The surface this nanobody comes to cover on its target, an R3H domain-containing protein from Candidatus Woykebacteria, is a patch of beta strands and neighboring loops toward the C-terminal end, where charged and hydrophobic side chains mingle. Every structure and binding effect described here is computed rather than measured.

The target sequence is: MAAEKPNEKIEKEAQDLIAELIKMLGIEAKAQVTVSSELIKIDIDGQDLGLLIGRRGENIESLQLLLGLILNKKLSGDTWQPVLIDVGGWRKAQEESLRSLVERQVAKLSAGRGWVELPPMPPAQRRVVHVLVSEHKGLESESTGEEPNRFVVIKSVGKG

The starting nanobody is: QVQLQESGGGSVQAGGSLKLSCAASGRTFSNYDMGWFRQAPGQDREFVATISARGVTLYADSVKGRFTISRDNAKNTGYLQMNSLKPEDTAVYYCAAITESGLLGPEDYEYWGQGTQVTVSS

Here is the predicted structure of the unmutated complex.
Amino acid sequence: MAAEKPNEKIEKEAQDLIAELIKMLGIEAKAQVTVSSELIKIDIDGQDLGLLIGRRGENIESLQLLLGLILNKKLSGDTWQPVLIDVGGWRKAQEESLRSLVERQVAKLSAGRGWVELPPMPPAQRRVVHVLVSEHKGLESESTGEEPNRFVVIKSVGKG
Amino acid sequence: QVQLQESGGGSVQAGGSLKLSCAASGRTFSNYDMGWFRQAPGQDREFVATISARGVTLYADSVKGRFTISRDNAKNTGYLQMNSLKPEDTAVYYCAAITESGLLGPEDYEYWGQGTQVTVSS
């Protein structure tokens, strides 16, 4: 007699799909799916998850796109719901690592350098860096160079 | 060890253009940041422009929009294109190099050329 909630239906479909993919990949992992009006989040924990992540996250980014396309085709709404996959807290750890890098480089600017150049990194990581730099007053950032050697430059805009 | 030699200086009327060159001797010019500095009589040597080994450029406010720094690593040469020259641009221009990025002070640069005179007459 209880009516099934719309989020519970798509949540189950997402759970079944990711569980099947985990089985086909032959990895020991479990997934937790959370569906909201803005986002379908899939948290994956287990062992030997490196294959799922790939080099610098390229596999997980591809999986997010693929699952997003599949799951959003099944949705009846007009609004795209992105899929975000987090594997063993990898995204949080990556963001924290990038934050530490940015803070170390920004400190060099305070010590009198006119700019700093960060190591080359993929577009997704460069986007995180730009957001982190925007949190600092008096700094600006720009991506430059060509892939795969494209990198972020951080400069002072003026005296604070 | 890097040795630097500037060329391209001279006299020009205000509004004119000059292109300075900085020829570097060394197998690893591509690993150096290069800078241009200038010194007018009675003044301290001042930063004009820099280009990093990876191509990042920075200009002093007084020359931004008028001067363009560039480099050709295959020829071990750096350039400073100076347009819309003004009498206050008159100075001896020095090329400088260092292996660390982000440094703007003349005291930070390790290698220096002999300088080339630029004179802008009204």

Numbering runs sequentially along each chain, without an antibody scheme. Each trial mutates the incumbent, meaning the best design so far, and is judged against it. The first incumbent is the starting nanobody, which has no reliable placement on the target.

Trial 1 makes G102I in the binder's CDR3, and the modelled interaction gets weaker. Neither version settles into a dependable pose, so contacts cannot explain the difference.

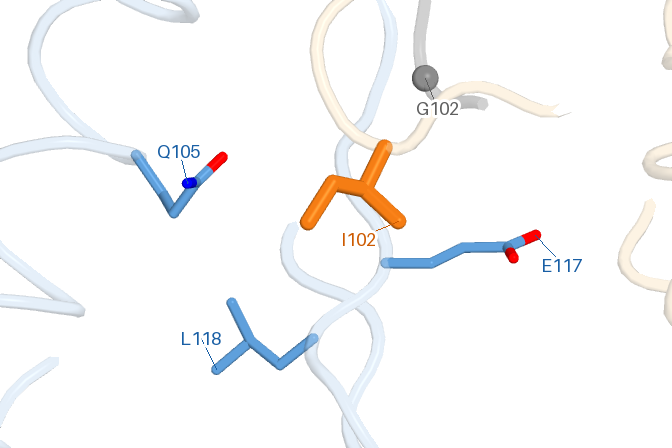
G102I near target Q105, E117 and L118, with the old binder laid onto the new pose (old side chain gray, new one orange, target residues blue). Throughout, dashed lines are the polar contacts of just the one model drawn; the text follows the consensus of the predictions, so the two can differ.

Trial 2 combines R54K in CDR2 with S101Y in CDR3, a pair that is disfavored by the calculation. The placement remains uncertain, and neither mutation can be singled out.

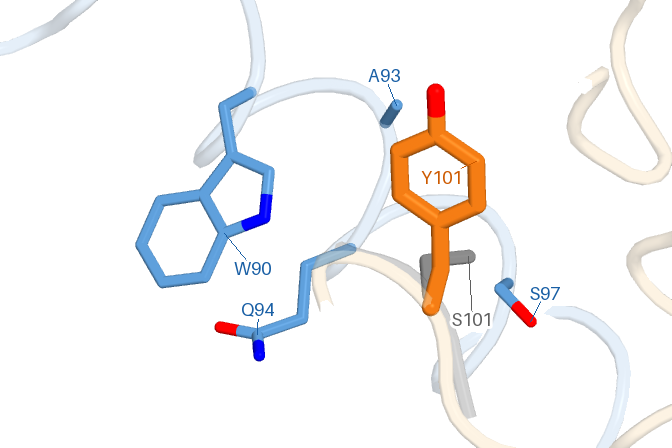
S101Y near target W90, A93, Q94 and S97, with the old binder laid onto the new pose.

With T50V+L104I in trial 3, the modelled interaction gets stronger, and both mutations are carried forward. A defined pose appears, with the binder's V50 in CDR2 resting against target W115 and its I104 in CDR3 just grazing the same residue. Valine replaces threonine's hydroxyl with a methyl, which plausibly suits the largely nonpolar tryptophan ring, though the gain belongs to the pair.

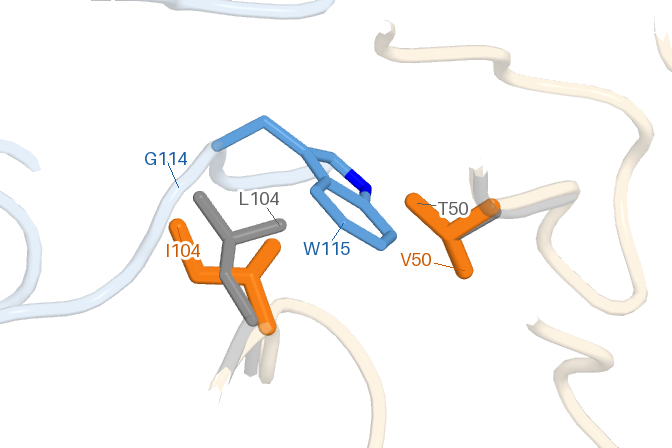
T50V+L104I with target G114 and W115.

Trial 4 tries R54K+G102I, which the calculation strongly disfavors. In the incumbent, R54 forms a salt bridge with target E117, lies against F151 and hydrogen bonds to the backbone of L118. Binder G102 shares a main-chain hydrogen bond with target G114. The variant has no reliable pose. Lysine lacks arginine's flat array of hydrogen bond donors, and isoleucine restricts the backbone, so either could contribute.

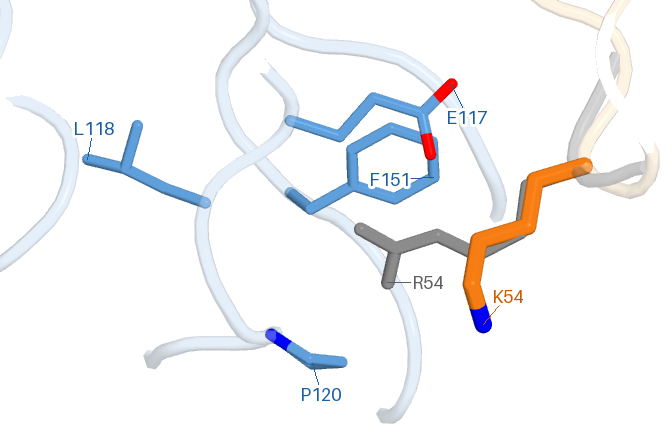
R54K with target E117, L118, P120 and F151, the variant laid onto the earlier design's pose.

R54I comes alone in trial 5 and weakens the modelled interaction. The pose again becomes uncertain. Isoleucine could in principle offer target F151 a hydrophobic partner, but it cannot replace the bonds to E117 and L118, which suggests that arginine's polar end matters.

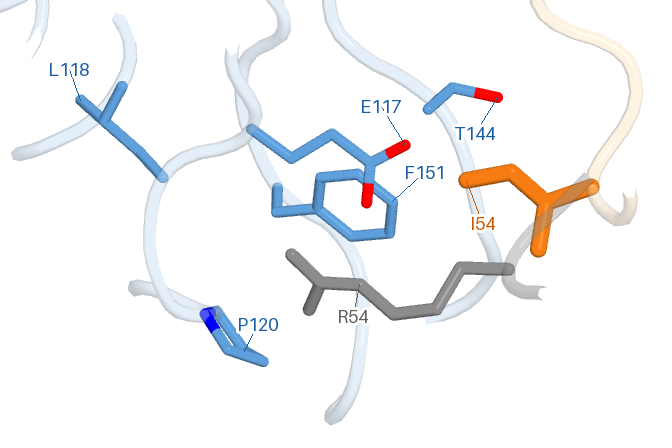
R54I with target E117, L118, P120, T144 and F151.

In trial 6, V50T+E100I, the modelled interaction gets much weaker. The incumbent's E100, in CDR3, lies along target R113 and pairs with its positive charge. The variant removes that acid while restoring a hydroxyl beside target W115, and it cannot be placed with confidence. How the cost divides is unknown.

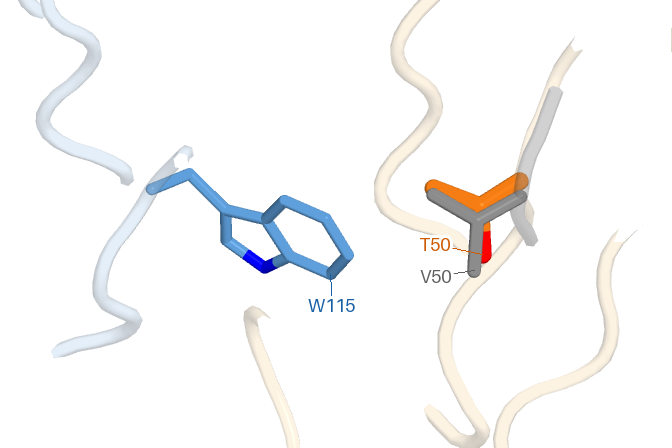
V50T beside target W115.

Trial 7 introduces G102P+I104L and is heavily disfavored by the calculation. No dependable pose survives. Proline has no backbone NH and tightly limits loop geometry, so it may disrupt the main-chain bond to target G114. Binder I104 has only a marginal contact with target W115 to lose, but its reversion cannot be cleared of blame.

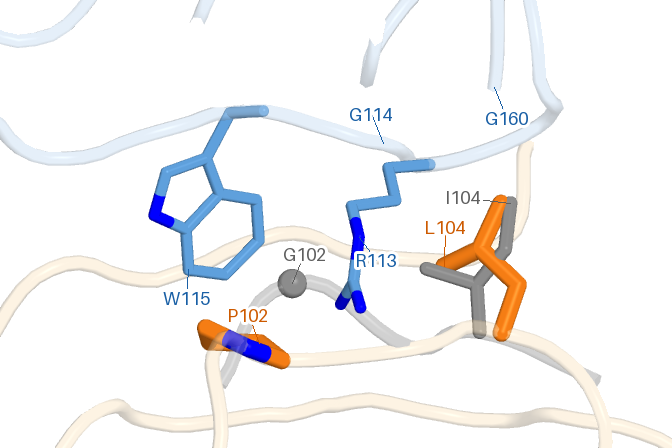
G102P+I104L with target R113, G114, W115 and G160.

E100R+G102A, in trial 8, leaves the modelled interaction far weaker. A positive side chain replaces the salt-bridge partner of target R113, making repulsion a likely reason the pose is lost. The methyl added at binder position 102 may also disturb the loop where it meets target G114.

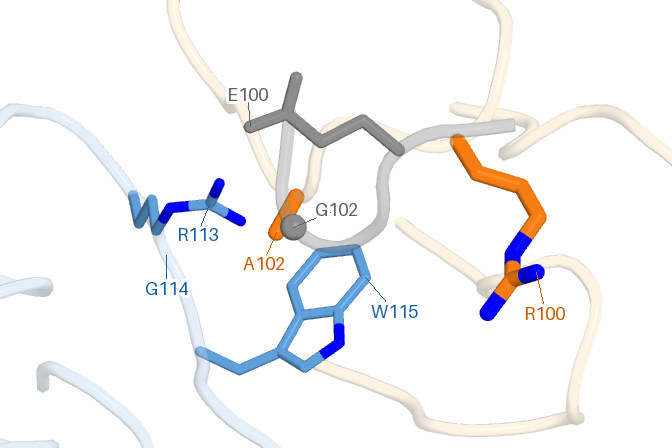
E100R+G102A with target R113, G114 and W115.

Trial 9 makes L103H in CDR3, which is favored by the calculation and joins the incumbent. The leucine only brushes target R113 and W115, whereas histidine settles against R113, and binder I104 now packs against target G114. An imidazole ring can stack with arginine or, when neutral, accept a hydrogen bond from it, so it probably suits this polar spot better than leucine does.

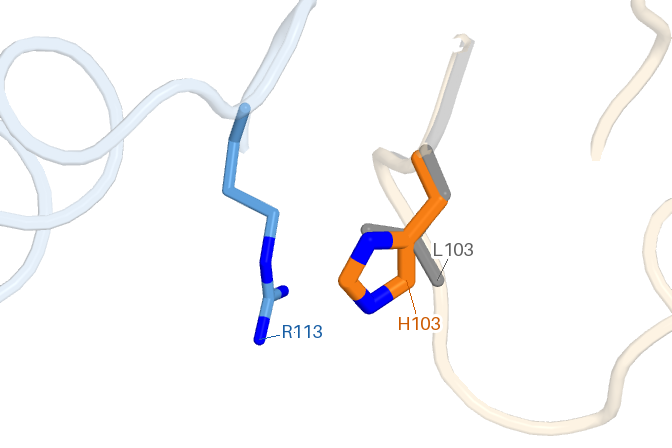
L103H beside target R113.

Trial 10 tests V50T+E100S, and the modelled interaction weakens. Threonine keeps valine's contact with target W115, but serine makes no lasting contact, so the salt bridge to target R113 is gone. Binder R54 also loses its packing against target E117. The missing acid looks the likelier cause, although neither mutation is tested alone.

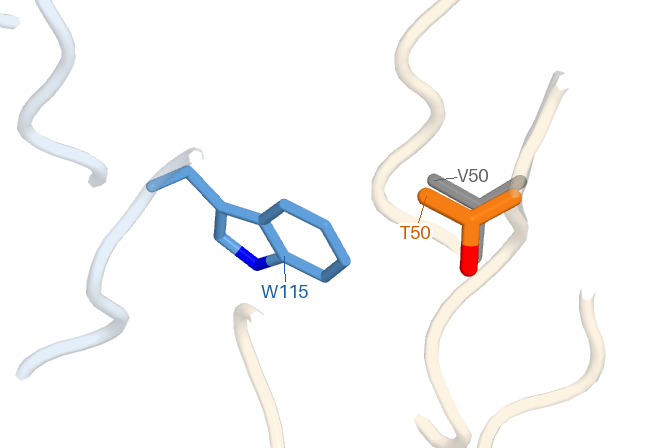
V50T with the target's W115.

The calculation meets V56I+G102A in trial 11 and strongly disfavors it. In the incumbent, V56 of CDR2 nestles among target W115, E117, F151 and V153, while G102 bonds to target G114. Each mutation adds just one carbon, yet the placement becomes unreliable. G102A also features in the large loss of trial 8, which makes it a suspect without isolating it.

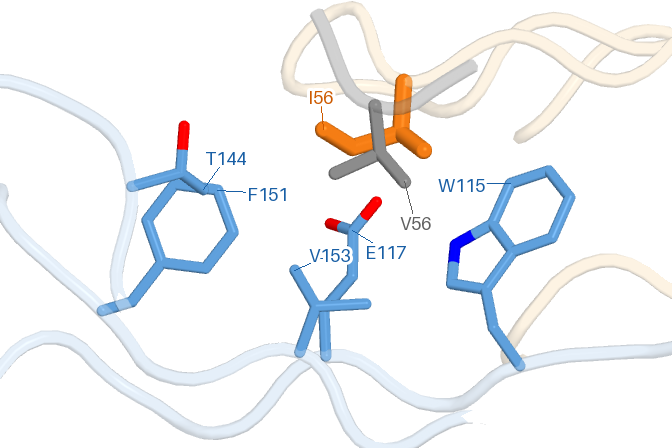
V56I among target W115, E117, T144, F151 and V153.

Trial 12, Y59F+S101M, leaves the modelled interaction about the same, so the incumbent stays. Neither ring at CDR2 position 59 holds a steady contact. Methionine keeps the hydrogen bond from the binder's backbone to target R113 and adds packing against W115, V116 and E117, but binder L58 loses touch with W115. Those changes may offset each other.

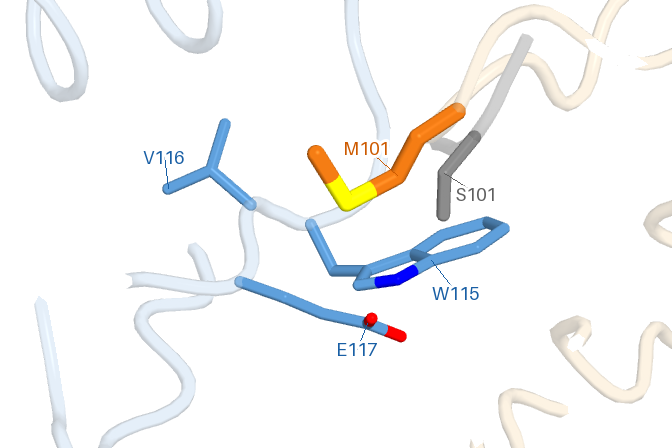
S101M with target W115, V116 and E117.

S52N, the CDR2 mutation of trial 13, makes the modelled interaction much weaker. The serine sits against target W115 and hydrogen bonds to E117, while the asparagine variant has no settled pose. Asparagine can also donate hydrogen bonds, so size and geometry are the likely problem: a short hydroxyl seems to fit where an amide does not.

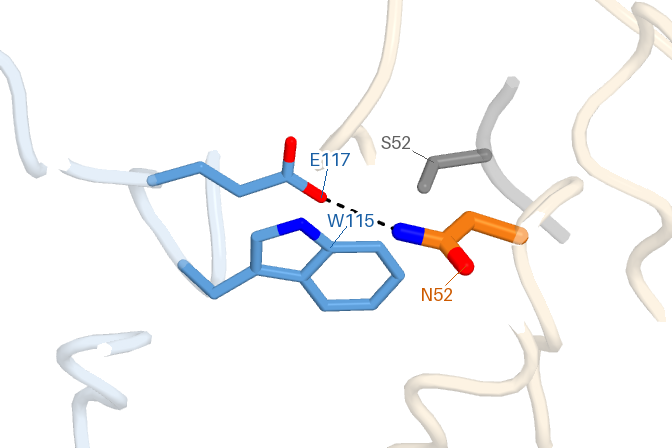
S52N with target W115 and E117.

Trial 14 brings V56Y+L58F to CDR2, and the modelled interaction gets stronger, giving a new incumbent. Tyrosine keeps valine's packing against target W115 and V153, gives up that against E117 and F151, and hydrogen bonds to E142 and K155. Phenylalanine retains leucine's contacts with target G114, W115, K159 and G160 and adds K155.

Nearby, binder Y59 gains a main-chain hydrogen bond with target G160, and framework D61 gains a salt bridge with target K159, while binder S52 stops packing against W115. The two rings appear to extend the interface toward the target's C-terminal tail, but neither can take the credit alone.

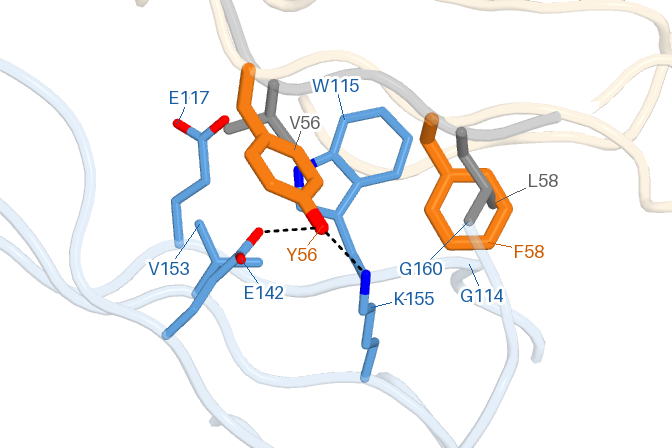
V56Y+L58F with target G114, W115, E117, E142, V153, K155 and G160.

In trial 15, S52M+E100S is sharply disfavored by the calculation. The pair removes both the hydroxyl that bonds to target E117 and the acid that pairs with target R113, and no trustworthy pose remains. This fits the earlier losses at both positions.

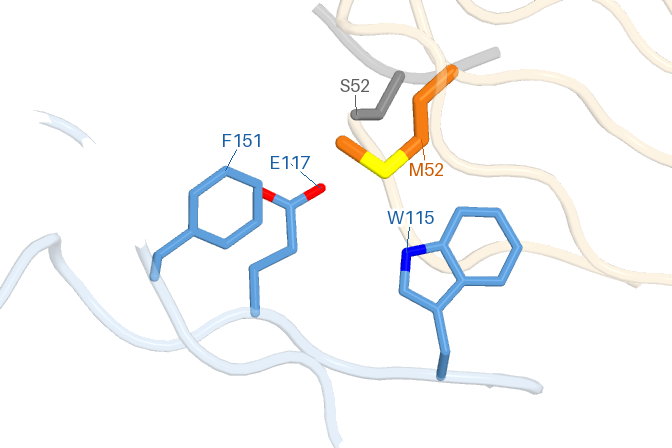
S52M with target W115, E117 and F151.

Trial 16 makes G102S, and the modelled interaction gets weaker. Serine preserves the main-chain bond with target G114, packs against R113 and W115, and adds a hydrogen bond to the W115 backbone. These contacts do not explain the loss. One possibility is that the loop prefers a backbone shape that glycine adopts most easily.

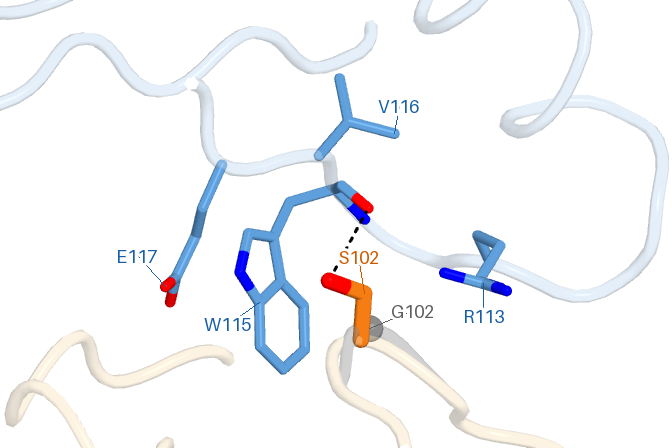
G102S with target R113, W115, V116 and E117.

The best design overall is the incumbent from trial 14, carrying T50V+V56Y+L58F+L103H+L104I. Its modelled interaction is far stronger than the starting nanobody's, and its interface is predicted with confidence.

Its sequence is: QVQLQESGGGSVQAGGSLKLSCAASGRTFSNYDMGWFRQAPGQDREFVAVISARGYTFYADSVKGRFTISRDNAKNTGYLQMNSLKPEDTAVYYCAAITESGHIGPEDYEYWGQGTQVTVSS

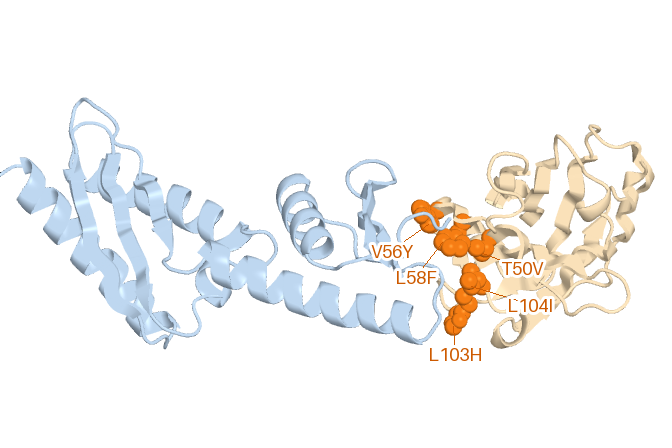
The whole final complex, with the target pale blue, the binder pale orange and the side chains that differ from the start as orange spheres.

The predictions favor a binder that surrounds target W115 with nonpolar surface and supplies partners for the charges around it. In CDR2, that means valine at 50 and aromatic rings at 56 and 58, with Y56 also bonding to target E142 and K155, although all three arrive in paired mutations. Target E117 is best served by a small hydroxyl at binder position 52 and arginine at 54. The binder's Y59 backbone, D61 and K64 hold the target's tail at K159 and G160.

In CDR3, the calculation favors an acid at 100 and histidine at 103, which both engage target R113, the histidine with a hydrogen bond as well as packing in the final model. Binder positions 101 and 102 bond through their backbones, and I104 rests on target G114. Position 101 appears to tolerate methionine, whereas every variant that replaces G102 fares worse.

The mutations to avoid, on these predictions, are those that enlarge S52, remove the charge of R54 or E100, or give G102 a side chain, even one that adds contacts.